Replacements in an antibody Fv against a Pseudomonadota transmembrane protein

Target, a Pseudomonadota transmembrane protein or possibly one domain of it: MSVVLASVAFWAAARLTLVGDLGKPEIVHFKARFKRLKTSERKQLEADLTAKKITDKEFLDRLLVDWELKDKAGSAVPYTEQQRAELVEDWDGFEAALVEAYFENGRKAREAAEVAKNSEPPSATTI

Starting Fv, heavy and light variable domains: VH: QVQLVQSGAEVKKPGSSVKVSCKASGGSIKDDETSWVRQAPGQGLEWMGWIILLIGITNYAQKFQGRVIITADESSNTAYMELNSLKSEDTAVYYCAKEQYEARETGGRWTYIRRMIWGQGTMVTVSS VL: DIVLTQTPLSLPVSLGDQASISCRSSQSVTGFFGFNNLHWYLQKPGQSPKLLIYKASNRASGVPDRFSGSGSGTDFTLKISRVEAEDLGVYFCSQDVNGYEITFGAGTKLELK

Here is the predicted structure of the unmutated complex.
């Protein structure tokens, strides 16, 4: 049976600049969930992206598995292939924002103290 | 403009605990990393840990693991650092520092630029 | 732990001099895509640290162009082309390459001769 399961996926902080109705930019913060690959697979995939052997889309196809994203009304935008394709088409830089989230923030989340949180005192603020 | 305002100086006895607050204005404490760093008198900077409230994770320096608790509260826009089992060598100025991103247009496309904003520091003195 | 070693620890200068500060890491701080996760701060007396350079070579907002950073892997340099009085203080390098631990160099005091 699985031991202490390292999560097969992890959340990373993501951000994208959107322009509102009056041309005012706003940074939208959301979170994206990426698959946790075995170390050799991860290193190979990352090297392939750096060497431009695969595209950002191909990279994200292997890694991106979910998000928590809300529209202007505060309603959840479901993670589907159709919704992803629409956002990529509608928002220039969306794929780049997801790749950046993986490398800049996902490393923090992947290697963060999620395991170490199990050793916090019982009196720590609960979930 | 994002600003961080920390709670006032404290004098503590060995064995007690301290909880320092860091209130953000002009930006959200939830969205980006908030770190805690201390500086003993005449010494360099020592990182204690960070929190990213948006994704619900914390990370602590090994030296402080088990003694430090970092939390944040979105509704008050405030981060906290609690240090337990205080010793005289914990006498230091304690800083919070927050990542903040601002929109930037480059080549006809909107992106962002990273900034680091520091609080004013909180002196914690641990003495008998 | 990744140890950052700064040299020199004290750098006396005259105004208008060029100054150069070194930071060497015990392990590579170059991440994926070649990003150098090495940052430079200035702390003036009685003030909190202020970010000058992030990811080895990028000036933070509002930082004059007389400041430049360079290096990769384990060897990094901060240069000030013409020192001004407002540049005096203690310079720290820091690293966050692994995302789970941040460390700082011991500091370099830039001071008048």
């Amino acid at each position: 049976m699985s031991v202490v399961l390292a999560s097969v996926a992890f959340w990373a902080a993501a951000r994208l600049t959107l322009v509102g109705d009056l041309g005012k930019p706003e940074i939208v913060h959301f979170k994206a969930r990426f698959k946790r690959l075995k170390t050799s697979e991860r290193k190979q995939l990352e090297a392939d992206l750096t060497a431009k052997k695969i595209t950002d889309k191909e990279f994200l196809d292997r890694l991106l598995v979910d998000w928590e994203l809300k529209d202007k009304a505060g309603s959840a935008v479901p993670y589907t292939e159709q919704q992803r394709a629409e956002l990529v088409e509608d928002w220039d830089g969306f794929e780049a924002a997801l790749v950046e989230a993986y490398f800049e923030n996902g490393r923090k989340a992947r290697e963060a103290a999620e395991v170490a949180k199990n050793s916090e005192p019982p009196s720590a603020t609960t979930i | 403009q994002v600003q961080l305002v920390q709670s006032g100086a404290e004098v503590k006895k060995p064995g007690s605990s301290v909880k320092v607050s860091c209130k953000a204005s002009g930006g959200s404490i939830k969205d980006d990393e908030t770190s805690w760093v201390r500086q003993a008198p005449g010494q360099g900077l020592e990182w204690m840990g960070w929190i990213i409230l948006l994704i619900g994770i914390t990370n602590y320096a090994q030296k402080f693991q088990g003694r430090v608790i970092i939390t944040a509260d979105e509704s008050s826009n405030t981060a906290y650092m609690e240090l337990n089992s205080l010793k005289s060598e914990d006498t230091a100025v304690y800083y919070c520092a927050k990542e903040q991103y601002e929109a930037r247009e480059t080549g006809g496309r909107w992106t962002y630029i990273r900034r680091m904003i520091w609080g004013q520091g909180t002196m914690v003195t641990v003495s008998s | 732990d990744i140890v950052l070693t700064q040299t020199p620890l004290s750098l006396p200068v005259s105004l208008g001099d060029q100054a150069s500060i070194s930071c060497r890491s015990s392990q590579s701080v170059t991440g994926f895509f070649g990003f150098n996760n090495l940052h430079w701060y200035l702390q003036k007396p009685g003030q909190s640290p202020k970010l000058l350079i992030y990811k080895a070579s990028n000036r933070a907002s509002g930082v004059p162009d007389r400041f430049s950073g360079s290096g990769s892997g384990t060897d990094f340099t901060l240069k000030i082309s013409r020192v001004e009085a407002e540049d005096l203080g203690v310079y720290f390098c820091s690293q966050d390459v692994n995302g789970y631990e941040i460390t700082f160099g011991a500091g370099t005091k830039l001071e008048l001769k």

Antibody residues are labelled heavy or light and numbered sequentially along each chain; all others belong to the target. The site spanned strands and helices. The heavy chain covered the strands, including W11 to A13, R15, T17, P25 and H29, and reached helical K108 with two glutamates. The light chain lay on the helices around E46, F103, E104 and E111.

All structures and effects were computed rather than measured, with each effect judged by comparing predicted interfaces. Each round modified the best design so far, called the template.

Round 1. Heavy D31→G / light K55→N removed a CDR-H1 side chain that rested against H29 and a CDR-L2 salt bridge to E104. The pair was predicted to be very harmful. The antibody could not be placed reliably, so no new contacts could be read. Lost packing, lost charge pairing or both may have been responsible.

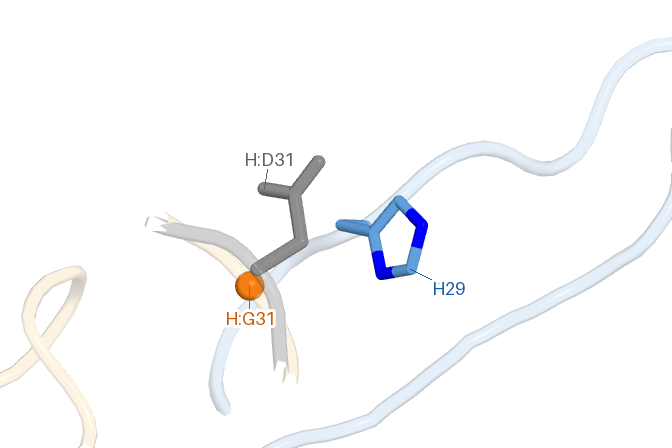
Heavy D31→G near H29, overlaid on the template pose, with the old residue gray, the new one orange and target residues blue. Only one of the repeated predictions is pictured each time, with dashes for its possible hydrogen bonds; the discussion ignores those that don't recur across predictions.

Round 2. Heavy I57→E / heavy W110→Y changed a CDR-H2 isoleucine touching A109 and A112 and a CDR-H3 tryptophan covering T17, V19 and P25. Binding was predicted to weaken greatly, and no dependable pose emerged. A carboxylate would plausibly be ill suited to a patch of alanines, although this round did not separate the two replacements.

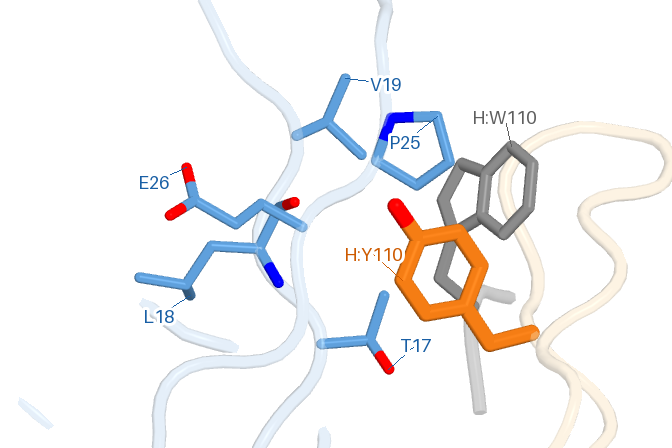
Heavy W110→Y near T17, V19 and P25, overlaid on the template pose.

Round 3. Light N37→K / light N98→Y replaced a CDR-L1 asparagine with no stable contact and a CDR-L3 asparagine that grazed R107 and E111. Together they were predicted to be harmful. Light Y98 packed against R107 and light K37 paired with E104, but light K55 lost its own bridge to E104. The hydrogen bond of heavy Y112 also moved from E100 to T17. The new lysine appeared to displace an interaction instead of adding one.

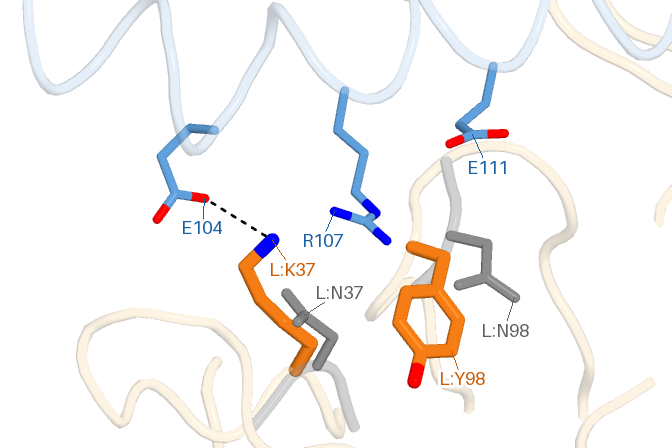
Light N37→K / light N98→Y with E104, R107 and E111.

Round 4. Heavy A103→P / heavy W110→Y altered CDR-H3, where the alanine touched P25 and the tryptophan lay over T17, V19 and P25. This combination was predicted to strengthen binding and became the template. Heavy P103 extended across P25, E26 and I27, while heavy Y110 kept the tryptophan's partners. Proline may have added packing and stiffened the loop, though its share was not isolated. The tyrosine's acceptance here pointed to heavy I57→E as the likelier problem in round 2.

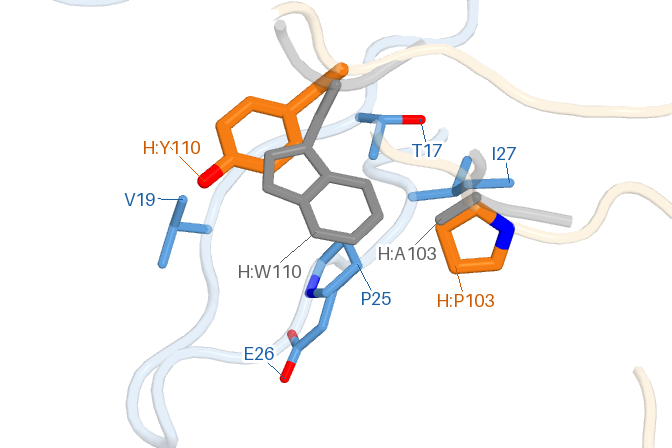
Heavy A103→P / heavy W110→Y with T17, V19, P25, E26 and I27.

Round 5. Heavy L54→Y / heavy I57→W put aromatic rings into CDR-H2, where the leucine met A13 and the isoleucine now met K108 and A109. A large weakening of binding was predicted. No trustworthy arrangement of the complex remained, perhaps because one or both positions lacked room for a ring.

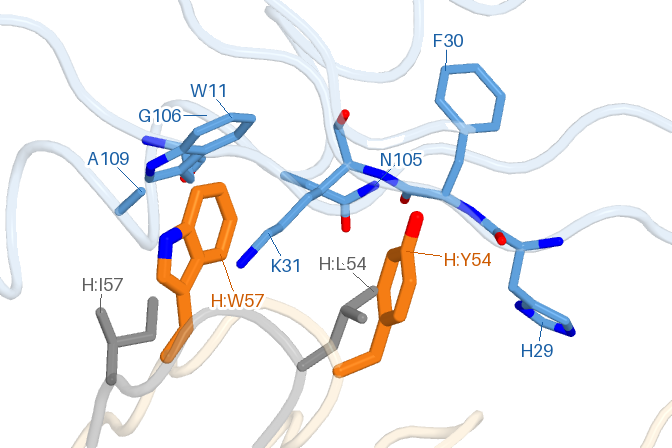
Heavy L54→Y / heavy I57→W near W11, K31 and A109, overlaid on the template pose.

Round 6. Heavy E102→W / heavy P103→T replaced a CDR-H3 glutamate that brushed I27 and the proline spanning P25 to I27. The change was predicted to be strongly harmful. The tryptophan found no lasting partner, and the threonine packed against and hydrogen-bonded to T17. The pose shifted, and the hydrogen bonds from the heavy T111 backbone to T17 and from heavy Y112 to E100 were lost, suggesting that the original pair helped position the loop.

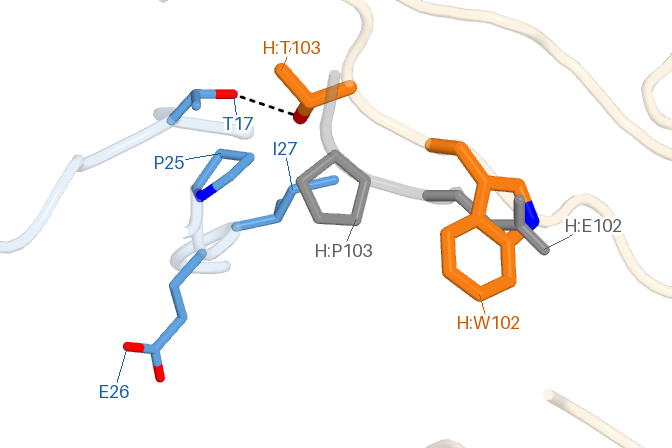
Heavy E102→W / heavy P103→T with T17, P25, E26 and I27.

Round 7. Heavy D31→Y / heavy E102→Y exchanged two acidic residues, one against H29 and one at the edge of I27, for tyrosines. Predicted binding was much weaker, and the antibody's position became uncertain. Added bulk or lost negative charge could have contributed.

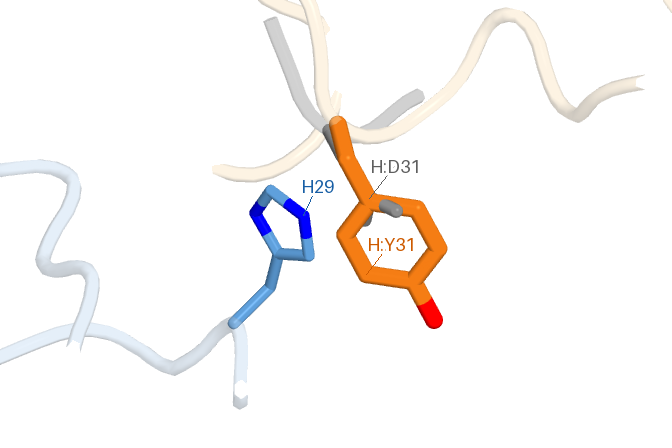
Heavy D31→Y near H29, overlaid on the template pose.

Round 8. Heavy D31→S / heavy E102→L revisited those neighbours of H29 and I27 with a small polar and an aliphatic side chain. This too was predicted to be very harmful, again without a reliable pose. Aromatic bulk alone therefore seemed an insufficient explanation. Heavy E102 may have mattered more than its slight contact implied, but it was never replaced alone.

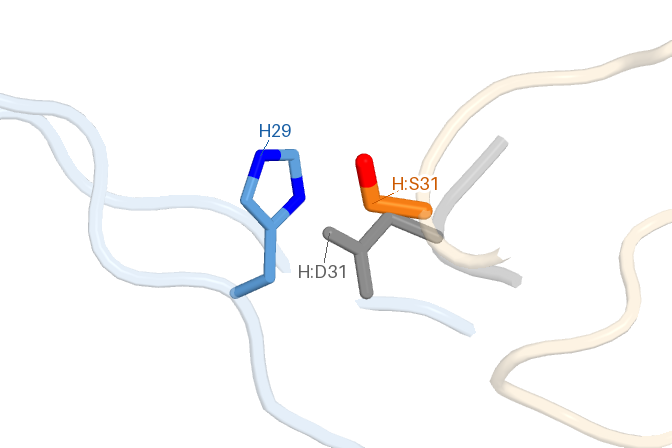
Heavy D31→S near H29, overlaid on the template pose.

Round 9. Light F33→L / light N98→G trimmed a CDR-L1 phenylalanine, then lying against E100, and the asparagine that skimmed R107. The pair was predicted to be harmless but brought no gain, so the template stayed. The leucine only grazed E100 and the glycine made no stable contact, suggesting that neither original side chain was essential.

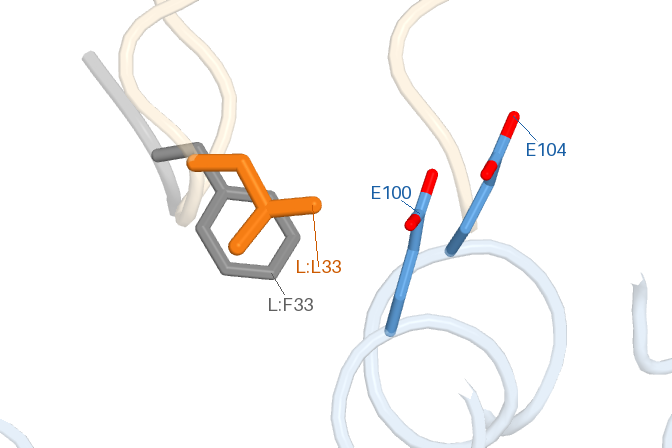
Light F33→L with E100 and E104.

Round 10. Heavy D31→E / heavy L54→I lengthened the acid beside H29 and moved the branch point of the side chain on A13. These replacements were predicted to weaken binding severely, and the complex could not be modelled with confidence. Since charge and hydrophobicity were preserved, shape probably mattered at one or both positions.

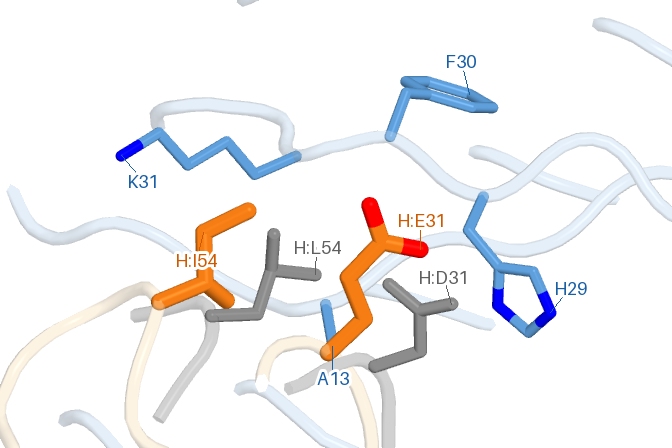
Heavy D31→E / heavy L54→I near A13, H29 and K31, overlaid on the template pose.

Round 11. Light F32→Y / light Y100→M changed a CDR-L1 ring that touched L49 and F103 and a CDR-L3 ring that touched E111. The pair was predicted to be helpful and was carried forward. Light Y32 stayed against F103 and both packed against and hydrogen-bonded to E46, while light M100 lay along R107, K108, E111 and A112. Light N98 settled against R107, although heavy I57 left A109 and heavy E99 lost its salt bridge to K108. The added hydroxyl, the flexible methionine's fit along the helix, or both presumably outweighed those losses.

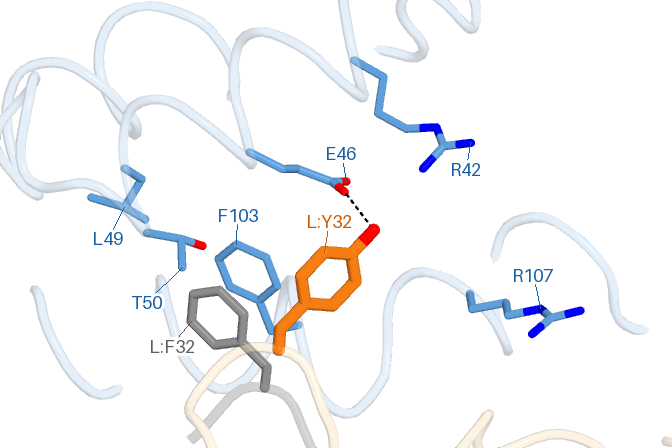
Light F32→Y with E46, L49, T50 and F103.

Round 12. Heavy G56→D / light F35→Y replaced a CDR-H2 glycine, whose backbone hydrogen-bonded to that of V115, and a CDR-L1 phenylalanine without a regular target partner. Predicted binding was essentially unchanged, and the template was kept. Neither new residue held a stable contact, so the V115 bond appeared dispensable.

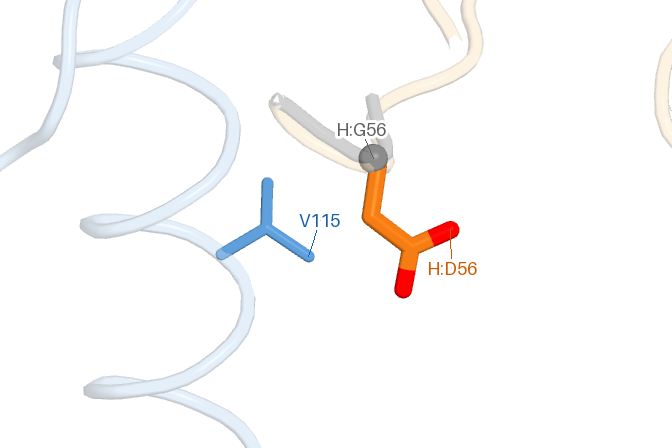
Heavy G56→D with V115.

Round 13. Heavy D31→N / heavy G56→D neutralised the aspartate on H29 and again replaced the glycine bonded to V115. The combination was predicted to be harmless, without displacing the template. Heavy N31 stayed on H29, while heavy D56 had no lasting partner. In a shifted pose, the heavy L54 backbone bonded to K31 and heavy E99 regained K108, but light K55, light N98 and light M100 lost E104, R107 and K108, respectively. Asparagine closely matches aspartate in shape, which may have counted for more than charge at heavy 31.

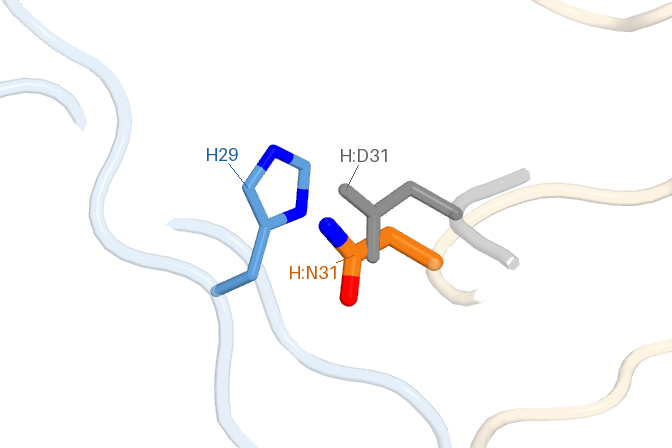
Heavy D31→N with H29.

Round 14. Heavy Y112→L / light Y32→S removed a CDR-H3 ring that touched I27 and hydrogen-bonded to E100, and the light-chain ring on E46 and F103. Little change in binding was predicted, and the template stood. The leucine packed against R15 and I27, and the serine kept the E46 hydrogen bond. Heavy P103 traded E26 for T17, heavy T111 lost its bond to T17, and light M100 left K108. The retained hydroxyl and new packing may have offset the losses.

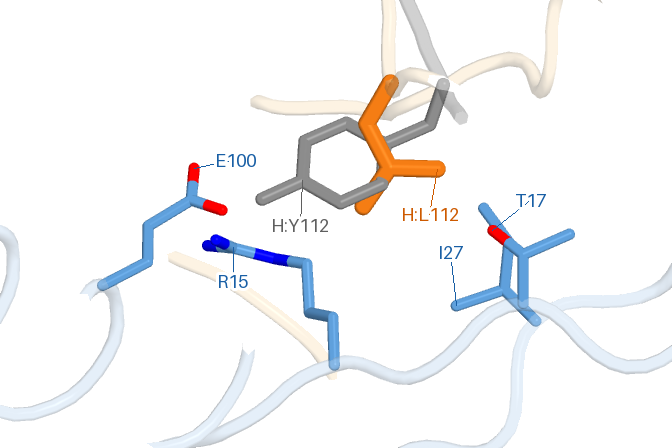
Heavy Y112→L with R15, T17, I27 and E100.

Round 15. Heavy E33→D / light G31→S shortened the CDR-H1 acid paired with K108 and added a side chain at a CDR-L1 position with no stable contact. The result was predicted to be very harmful. The salt bridge nevertheless survived and the serine found no partner, while heavy I57 regained A109 and heavy Y112 lost I27. These contacts did not explain so large an effect.

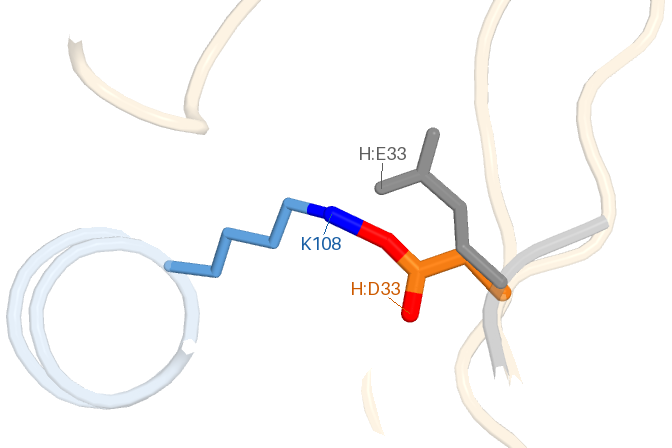
Heavy E33→D with K108.

Round 16. Heavy I57→K / light G31→S put lysine where isoleucine had met K108 and A112, and repeated the glycine replacement. Binding was predicted to weaken sharply, with no credible pose. A positive charge beside K108 was a plausible cause, but light G31→S, shared with round 15, may also have disturbed a loop conformation that needed glycine.

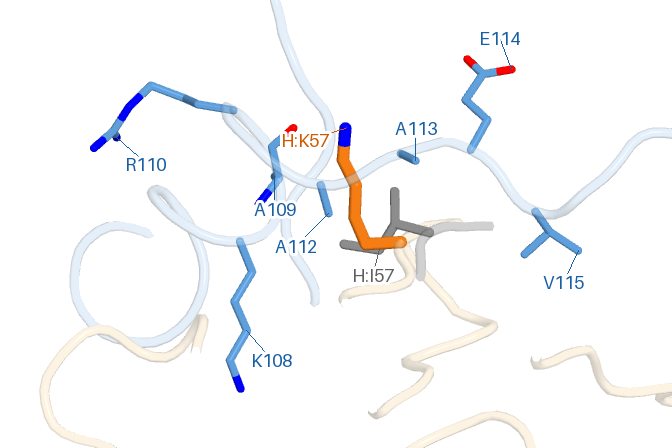
Heavy I57→K near K108, A109 and A112, overlaid on the template pose.

The best design was the template from round 11, carrying heavy A103→P / heavy W110→Y / light F32→Y / light Y100→M. It was predicted to bind more strongly than the starting Fv, and its interface was modelled with moderate confidence.

Final sequence: VH: QVQLVQSGAEVKKPGSSVKVSCKASGGSIKDDETSWVRQAPGQGLEWMGWIILLIGITNYAQKFQGRVIITADESSNTAYMELNSLKSEDTAVYYCAKEQYEPRETGGRYTYIRRMIWGQGTMVTVSS VL: DIVLTQTPLSLPVSLGDQASISCRSSQSVTGYFGFNNLHWYLQKPGQSPKLLIYKASNRASGVPDRFSGSGSGTDFTLKISRVEAEDLGVYFCSQDVNGMEITFGAGTKLELK

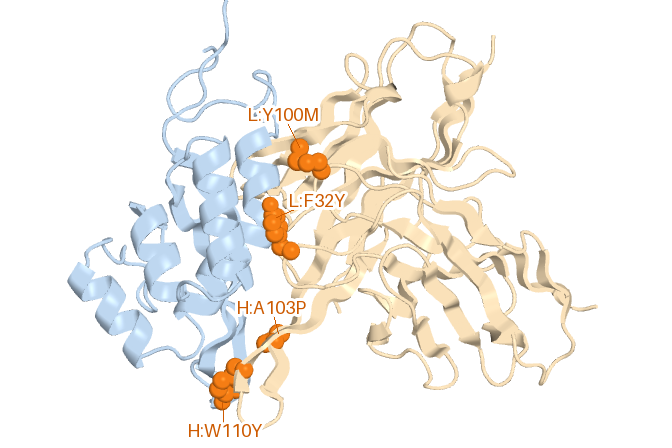
The final complex, with the target pale blue, the antibody pale orange and side chains differing from the start as orange spheres.

Because replacements came in pairs, preferences at single positions remained inferences. On the strands, the predictions favored proline at heavy 103 across P25 to I27, together with tyrosine at heavy 110 over T17, V19 and P25. On the helices, they favored a hydroxyl at light 32 for E46, together with flexible methionine at light 100 along R107, K108, E111 and A112. The best design also kept complementary charges, with heavy D32 at R15, heavy E33 at K108 and light K55 at E104, and packing from heavy W50, heavy I55 and heavy Y101. Leucine was tolerated at heavy 112 and light 33.

The predictions also favored retaining aliphatic heavy L54 and heavy I57, and aspartate or asparagine at heavy 31 against H29. They disfavored variants with charge or a large ring at heavy 57, a reshaped heavy 54, a shortened heavy 33 or a second lysine competing for E104. Heavy E102 and light G31 were best left alone despite making little or no contact, since every variant that replaced either was predicted to bind far more weakly.